The target is an ABC transporter from Proteiniborus ethanoligenes.

Target sequence: MRQDAILFEDTLRNNITMYQDVPDEKVISILSKVGLDSYANHDSLDMLILEGGTNLSGGEKRRVTLARSCLYS

Starting nanobody, numbered sequentially along its chain: QVQLQESGGGLVQAGGSLRLSCAASGRTRYLANVGWFRQAPGKEREFVAAVGWGSDSIYYADSVKGRFTISRDNAKNTVFLQMNSLKPEDTAVYYCAGSVLFSISPEEEEYDYWGKGTQVTVSS

Predicted complex (target, then binder):
């Protein structure tokens, strides 16, 4: 990957799953594990992340990218 | 574009209650949280409360804790502010505001969408 921790203008779900068919319950579980408990629910999965994660704090960006890594490790 | 429309303002006696509504329309998927600000005559606009649009986060300004309750109805794209034990100093124009930021902020500069406001007047 040319840039570490790339976040796209898309949903929280798609930024974690990278468009793979992953059950929402698994995505929610991973969000809890990485410390994003406030977003570990079905409604939050459809929240929109803006290009480069500009609407996230640095800690939130790091945890979303960690969730992605956990899913594909 | 997101449009926010407040309703429920009016005149109420001190000690009374009032419920404000904020209906969101348009590209509501851009909202990450919605809240309320208020501005009394001659004063700066101040934060009141906010709730996550999809998250369980809720924050209140110290001046309204225990008296005001913010809630949402996702099916109706609506946020409510239940105001109890109203005081004359609660008199203000109340604005609904929406933010794309996931974290709730009390700073008005962090809010991207604003309603036109609804007047709340609390008589002594």

All structures are computed, and each effect comes from comparing predicted interfaces rather than from measurement.

## Variant 1: p.Phe102Leu

The CDR3 mutation p.Phe102Leu is predicted to destabilize the complex relative to the starting design. Binder Phe102 nestles among target Tyr39, Met47, Leu48, Ile49, Asn55 and Leu56, while its backbone hydrogen-bonds to Tyr39 and Asn55. With leucine, the nanobody cannot be placed reliably. This largely nonpolar site probably needs the broad aromatic ring, and Phe102 stays.

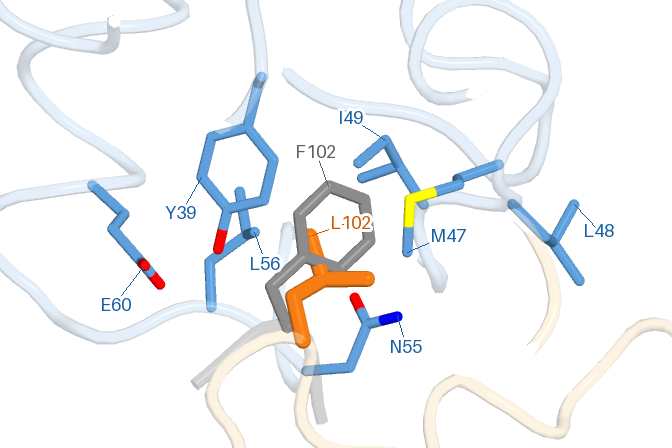
Close-up of p.Phe102Leu, with the old side chain gray, the new one orange and target residues, including Tyr39, Met47 and Leu56, blue. Dashes in these pictures mark polar contacts in a single prediction; only those that persist from model to model count as bonds in the text.

## Variant 2: p.Tyr30Arg

With p.Tyr30Arg in CDR1, the nanobody is predicted to bind better. Tyrosine hydrogen-bonds to target Glu9 and rests against Leu48 and Leu50, whereas arginine only grazes them. Elsewhere, binder Gly54 gains a hydrogen bond between its backbone and that of target Ser44. The benefit may come from this bond or from a positive charge near Glu9, since the thinner local contacts do not explain it. Arg30 is carried forward.

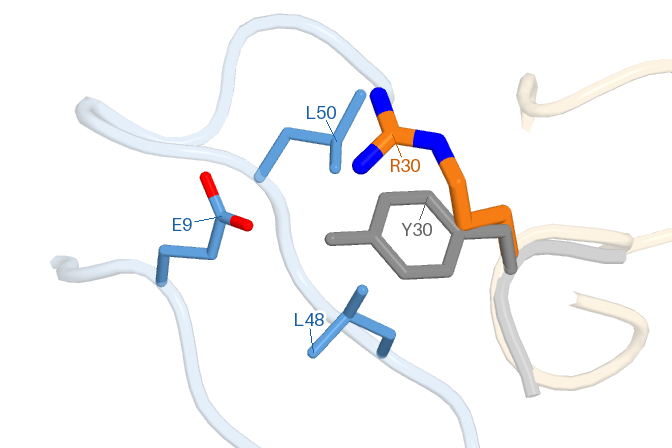
The p.Tyr30Arg mutation beside target Glu9, Leu48 and Leu50.

## Variant 3: p.Val100Leu

The CDR3 variant p.Val100Leu is predicted to bind far worse than the best design so far. Binder Val100 lies against target Leu50 and hydrogen-bonds through its backbone to target Asn55. Leucine yields no dependable binding geometry. Although also hydrophobic, it reaches farther and may push the loop out of position, so valine is kept.

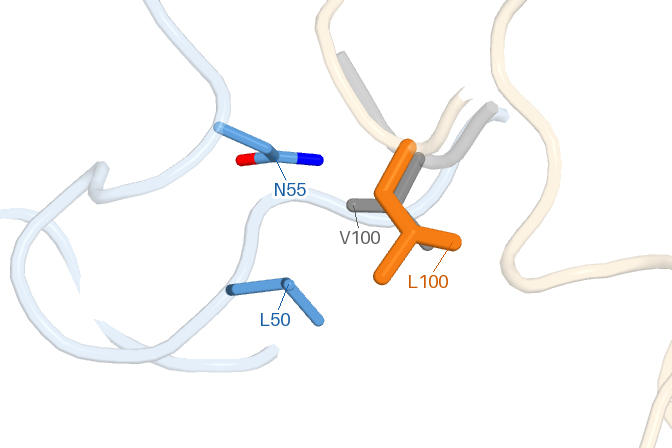
The p.Val100Leu mutation with target Leu50 and Asn55.

## Variant 4: p.Ser55Gly

In CDR2, p.Ser55Gly is predicted to destabilize the complex and is not retained. Binder Ser55 touches target Tyr39 and makes a backbone hydrogen bond to target Ser44. The placement of the glycine variant is uncertain, but removing the side chain plausibly costs contact and leaves the loop more flexible.

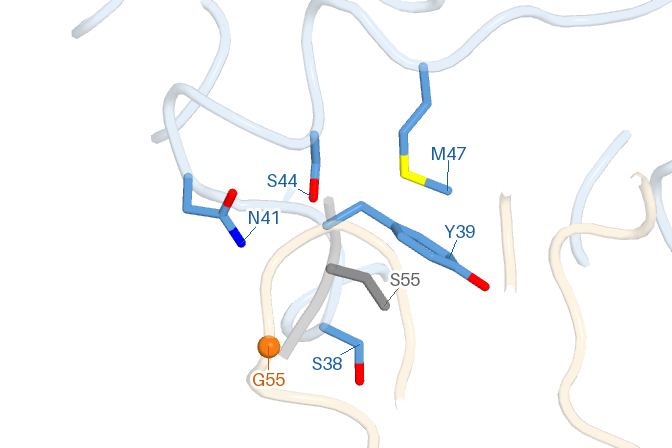
The p.Ser55Gly variant laid onto the earlier design's pose, near target Tyr39, Asn41 and Ser44.

## Variant 5: p.Ser103Ile

Introducing p.Ser103Ile into CDR3 is predicted to destabilize the complex greatly. Binder Ser103 hydrogen-bonds to target Glu60, and its replacement leaves the binding mode unresolved. Isoleucine has no hydroxyl and would put nonpolar bulk beside a carboxylate, either of which could account for the loss. Serine remains.

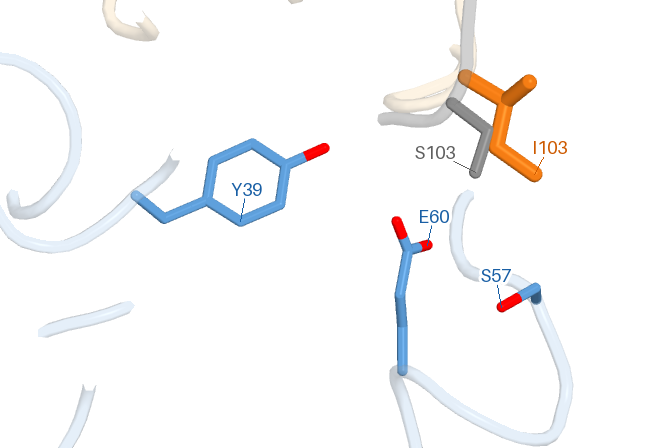
The p.Ser103Ile mutation with the target's Tyr39, Ser57 and Glu60.

## Variant 6: p.Leu101Gln

The nanobody carrying p.Leu101Gln in CDR3 is predicted to bind better. Both leucine and glutamine lean on target Asn55, so the contacts offer no clear explanation. An amide may simply suit this polar neighbor better than a hydrocarbon does. Gln101 joins Arg30 in the best design so far.

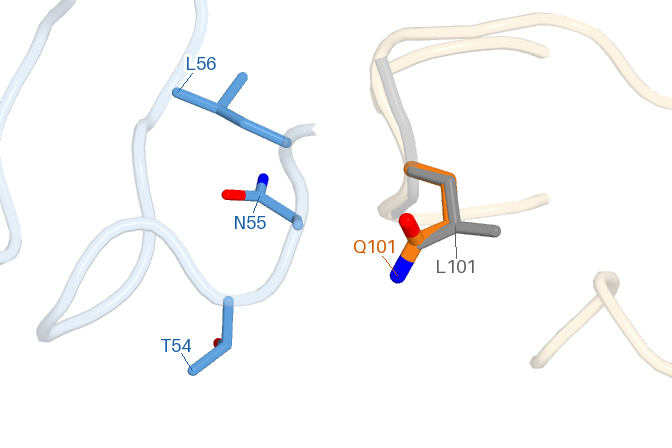
The p.Leu101Gln mutation alongside target Thr54, Asn55 and Leu56.

## Variant 7: p.Ser55Gly

Repeated with Gln101 present, p.Ser55Gly is again predicted to destabilize the complex. The contact with target Tyr39 disappears, and glycine finds no lasting partner. Binder Gly54 also loses its hydrogen bonds to target Ser44, and binder Asp56 its backbone bond to target Ser38.

In exchange, binder Arg29 bonds to the backbone of target Asp46, while binder Trp53 touches target Asp43 and bonds to its backbone. This suggests a rearranged CDR2 whose new contacts do not repay those lost. Ser55 stays.

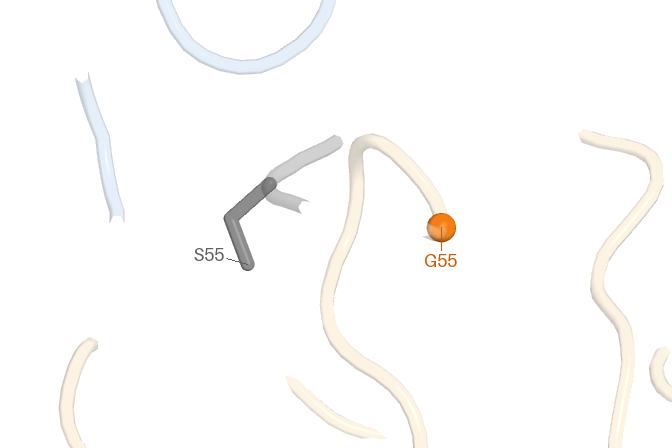
The p.Ser55Gly mutation with the old binder laid onto the new pose and no target residue close enough to draw.

## Variant 8: p.Phe102Leu

When p.Phe102Leu is made in the design containing Arg30 and Gln101, the variant is predicted to bind much worse. Phenylalanine still occupies the site around target Tyr39, Met47 and Leu56, and leucine again gives no trustworthy arrangement. The gains elsewhere apparently do not make the ring dispensable, and it is retained.

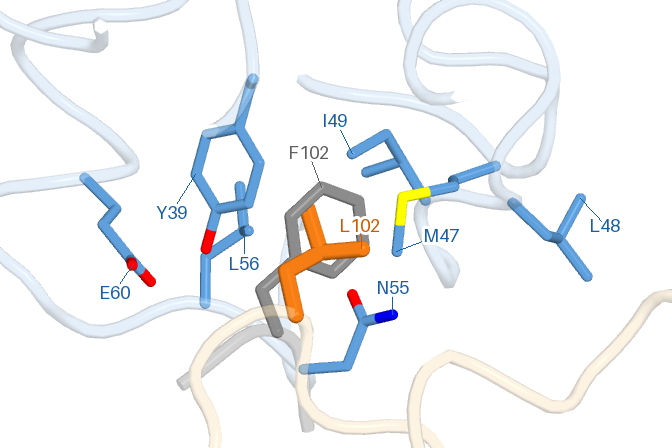
The p.Phe102Leu mutation among target residues including Tyr39, Met47, Ile49 and Leu56.

## Variant 9: p.Gly54Asn

The CDR2 mutation p.Gly54Asn leaves predicted binding about the same. Glycine engages target Ser44 through backbone hydrogen bonds. Asparagine remains bonded to Ser44 but loses the link to its backbone, and adds packing against target Asp43 and Met47. A salt bridge between binder Arg72 and target Asp43 also disappears. Gains and losses seem to cancel, and the mutation is not adopted.

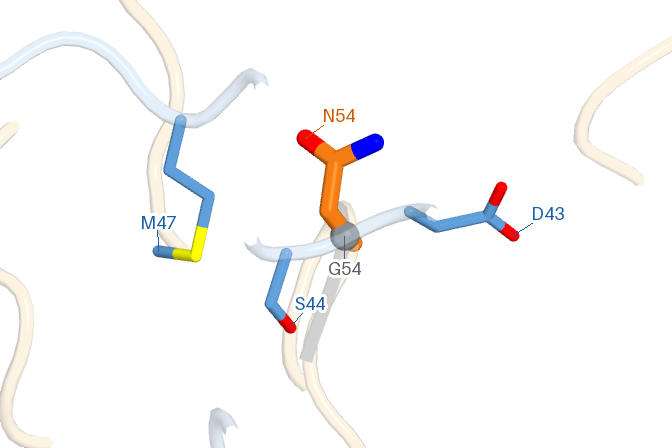
The p.Gly54Asn mutation near target Asp43, Ser44 and Met47.

## Variant 10: p.Gly54Leu

At the same position, p.Gly54Leu is predicted to stabilize the complex substantially. Leucine gives up the hydrogen bonds to target Ser44 and instead lies against Asp43, Asp46 and Met47. The salt bridge from binder Arg72 is lost here too.

Asparagine is similar in size yet brings no gain, so filling space is probably not enough. Leucine's nonpolar surface likely makes a better partner for methionine and for the carbon portions of the aspartates. Leu54 is carried forward with Arg30 and Gln101.

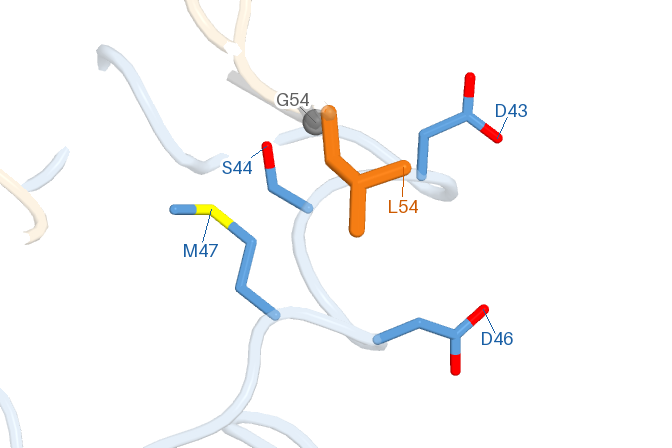
The p.Gly54Leu mutation with target Asp43, Ser44, Asp46 and Met47.

## Variant 11: p.Phe102Ser

With p.Phe102Ser in CDR3, the nanobody is predicted to bind far worse than the best design so far. No reliable complex emerges once the ring is removed from among target Tyr39, Met47, Ile49 and their neighbors. Small, polar serine would presumably leave this hydrophobic site unfilled, and the variant is discarded.

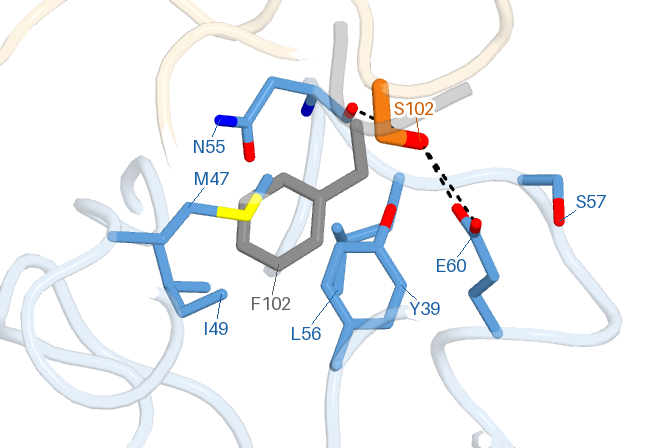
The p.Phe102Ser mutation amid target residues including Tyr39, Met47, Ile49 and Asn55.

## Variant 12: p.Ser57Gly

Predicted stability is essentially unchanged by p.Ser57Gly in CDR2. Binder Ser57 only brushes target Ser38, and glycine makes no persistent contact. The side chain appears to contribute little, unlike that of nearby binder Ser55. The mutation is not carried forward.

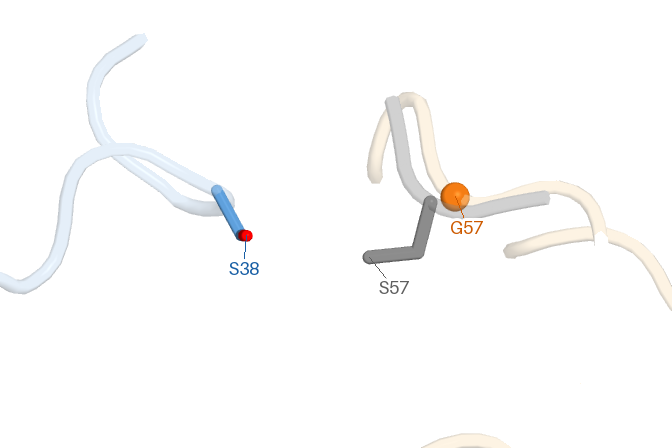
The binder's p.Ser57Gly mutation beside target Ser38.

## Variant 13: p.Ser55Asn

The CDR2 variant p.Ser55Asn is predicted to bind about as well as the best design so far. Serine's packing against target Tyr39 gives way to a hydrogen bond from asparagine to target Ser44. Binder Arg30 and Val100 gain packing with target Leu50 and Asn55, respectively. However, binder Leu54 loses contact with target Asp43, and binder Asp56 comes close to that same negatively charged residue. These changes may offset one another, and serine is kept.

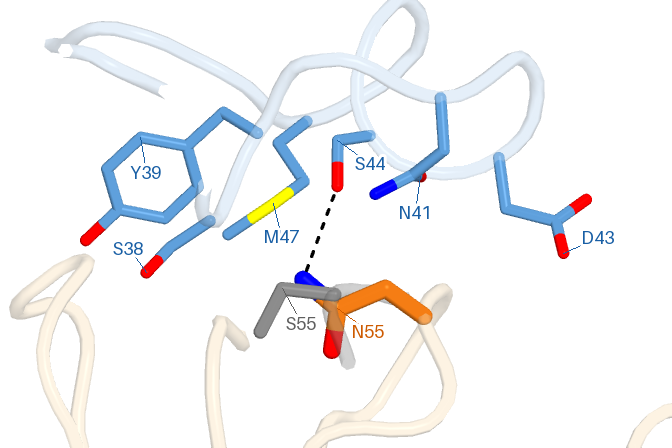
The p.Ser55Asn mutation with target residues including Tyr39, Asp43 and Ser44.

## Variant 14: p.Ala32Ser

In CDR1, p.Ala32Ser is predicted neither to stabilize nor to destabilize the complex appreciably. Alanine makes marginal contact with target Met47, and serine skims both Met47 and Asn55. The small hydroxyl seems to fit without adding a useful interaction, so Ala32 remains.

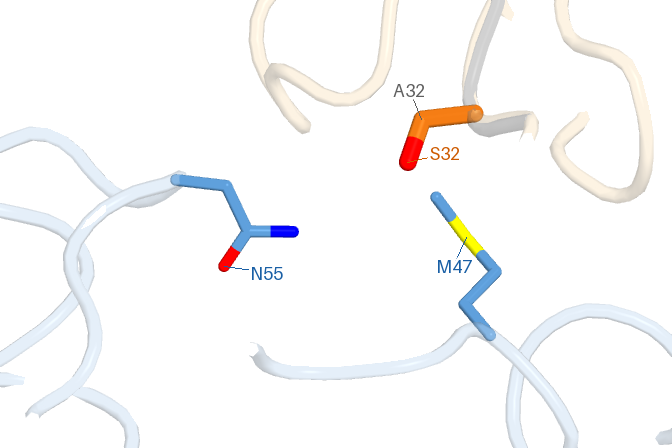
The p.Ala32Ser mutation near target Met47 and Asn55.

## Variant 15: p.Ser57Pro

The nanobody with p.Ser57Pro in CDR2 is predicted to bind worse. Proline sits against target Ser38 more fully than serine does, so lost packing is not the explanation. Its ring restricts the backbone and removes an amide hydrogen, which may disturb the loop's preferred shape. The mutation is set aside.

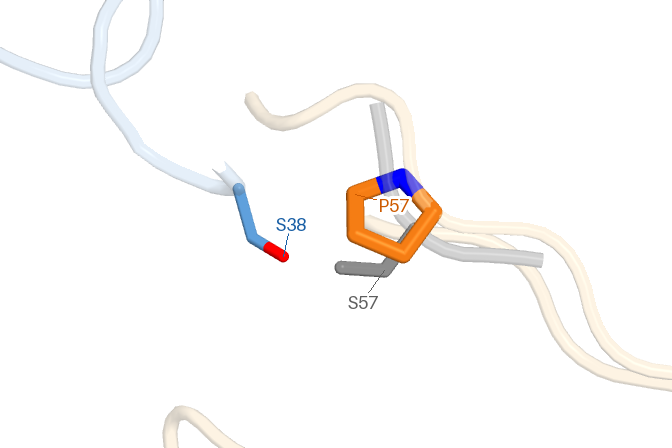
The binder's p.Ser57Pro mutation next to target Ser38.

## Variant 16: p.Ser57Thr

Also at this position, p.Ser57Thr has no appreciable effect on predicted binding. Threonine, like serine, scarcely reaches target Ser38. Together with the glycine and proline variants, this suggests that backbone freedom matters more here than modest changes in size. The binder keeps Ser57.

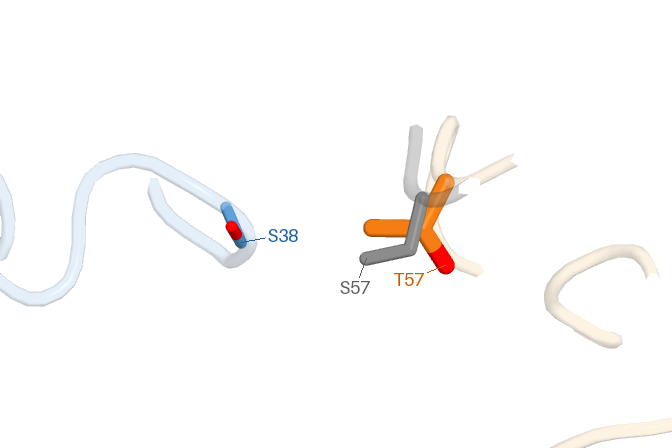
The binder's p.Ser57Thr mutation with target Ser38.

## Variant 17: p.Ala32Val

The CDR1 mutation p.Ala32Val is predicted to destabilize the complex severely. Valine turns alanine's glancing contact with target Met47 into fuller packing, but binder Ser55 loses its contact with target Tyr39. Since serine is tolerated at position 32, valine's branched bulk may be crowding the interface and shifting CDR2. Alanine is retained.

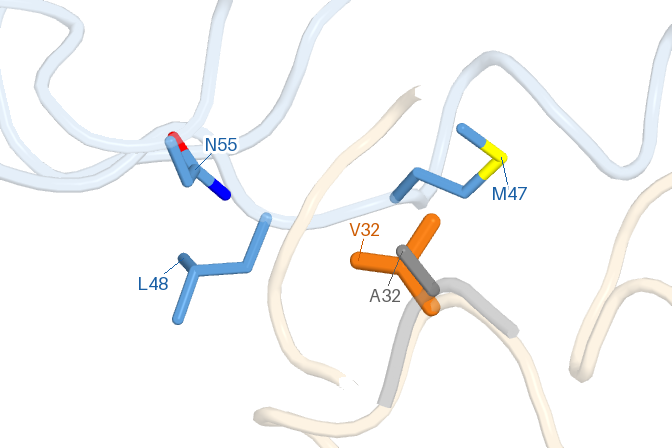
The p.Ala32Val mutation beside target Met47, Leu48 and Asn55.

## Variant 18: p.Phe102Ile

The CDR3 variant p.Phe102Ile is predicted to bind much worse and is not kept. Whereas phenylalanine spans the site between target Tyr39, Ile49 and Leu56, isoleucine leaves the nanobody without a well-defined position. As with leucine, hydrophobicity alone seems unable to replace the size and flat shape of the ring.

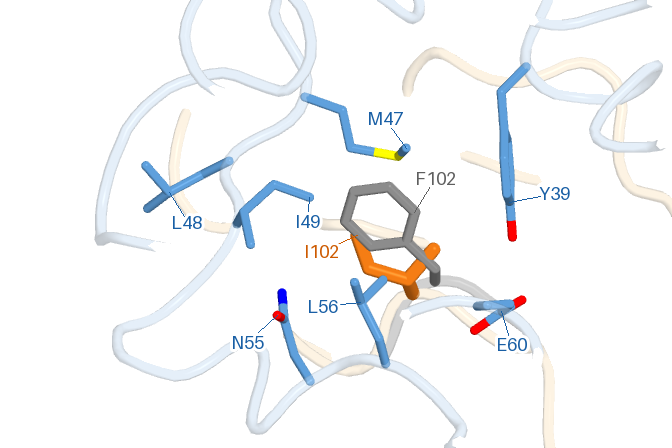
The p.Phe102Ile mutation among target residues including Tyr39, Met47, Ile49 and Leu56.

## What the predictions favor

The best design overall combines p.Tyr30Arg, p.Gly54Leu and p.Leu101Gln. Its interface is modelled with confidence, and it is predicted to bind far better than the starting nanobody.

Final sequence: QVQLQESGGGLVQAGGSLRLSCAASGRTRRLANVGWFRQAPGKEREFVAAVGWLSDSIYYADSVKGRFTISRDNAKNTVFLQMNSLKPEDTAVYYCAGSVQFSISPEEEEYDYWGKGTQVTVSS

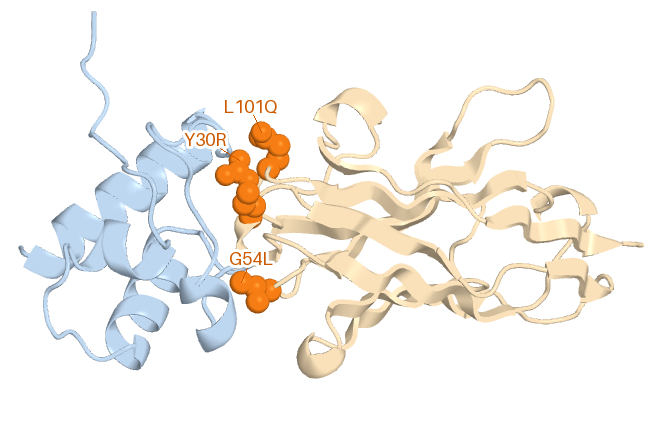
The whole final complex, with the target pale blue, the binder pale orange and side chains that differ from the start as orange spheres.

The predictions favor a binder anchored by CDR3, with aromatic Phe102 in the site formed by target Tyr39, Met47, Leu48, Ile49, Asn55 and Leu56. Around it, they favor compact Val100 against target Leu50, polar Gln101 beside target Asn55, and the Ser103 hydroxyl bonded to target Glu60. In CDR2, they prefer nonpolar leucine at position 54, against target Asp43, Asp46 and Met47, and a small polar residue, serine or asparagine, at 55. In CDR1, arginine is preferred to tyrosine at 30, and position 32 is best kept as small as alanine or serine.

The binder changes they disfavor are leucine, isoleucine or serine at 102, leucine at 100, isoleucine at 103, glycine at 55, proline at 57 and valine at 32. Among the positions tried, added nonpolar bulk improves predicted binding only at 54.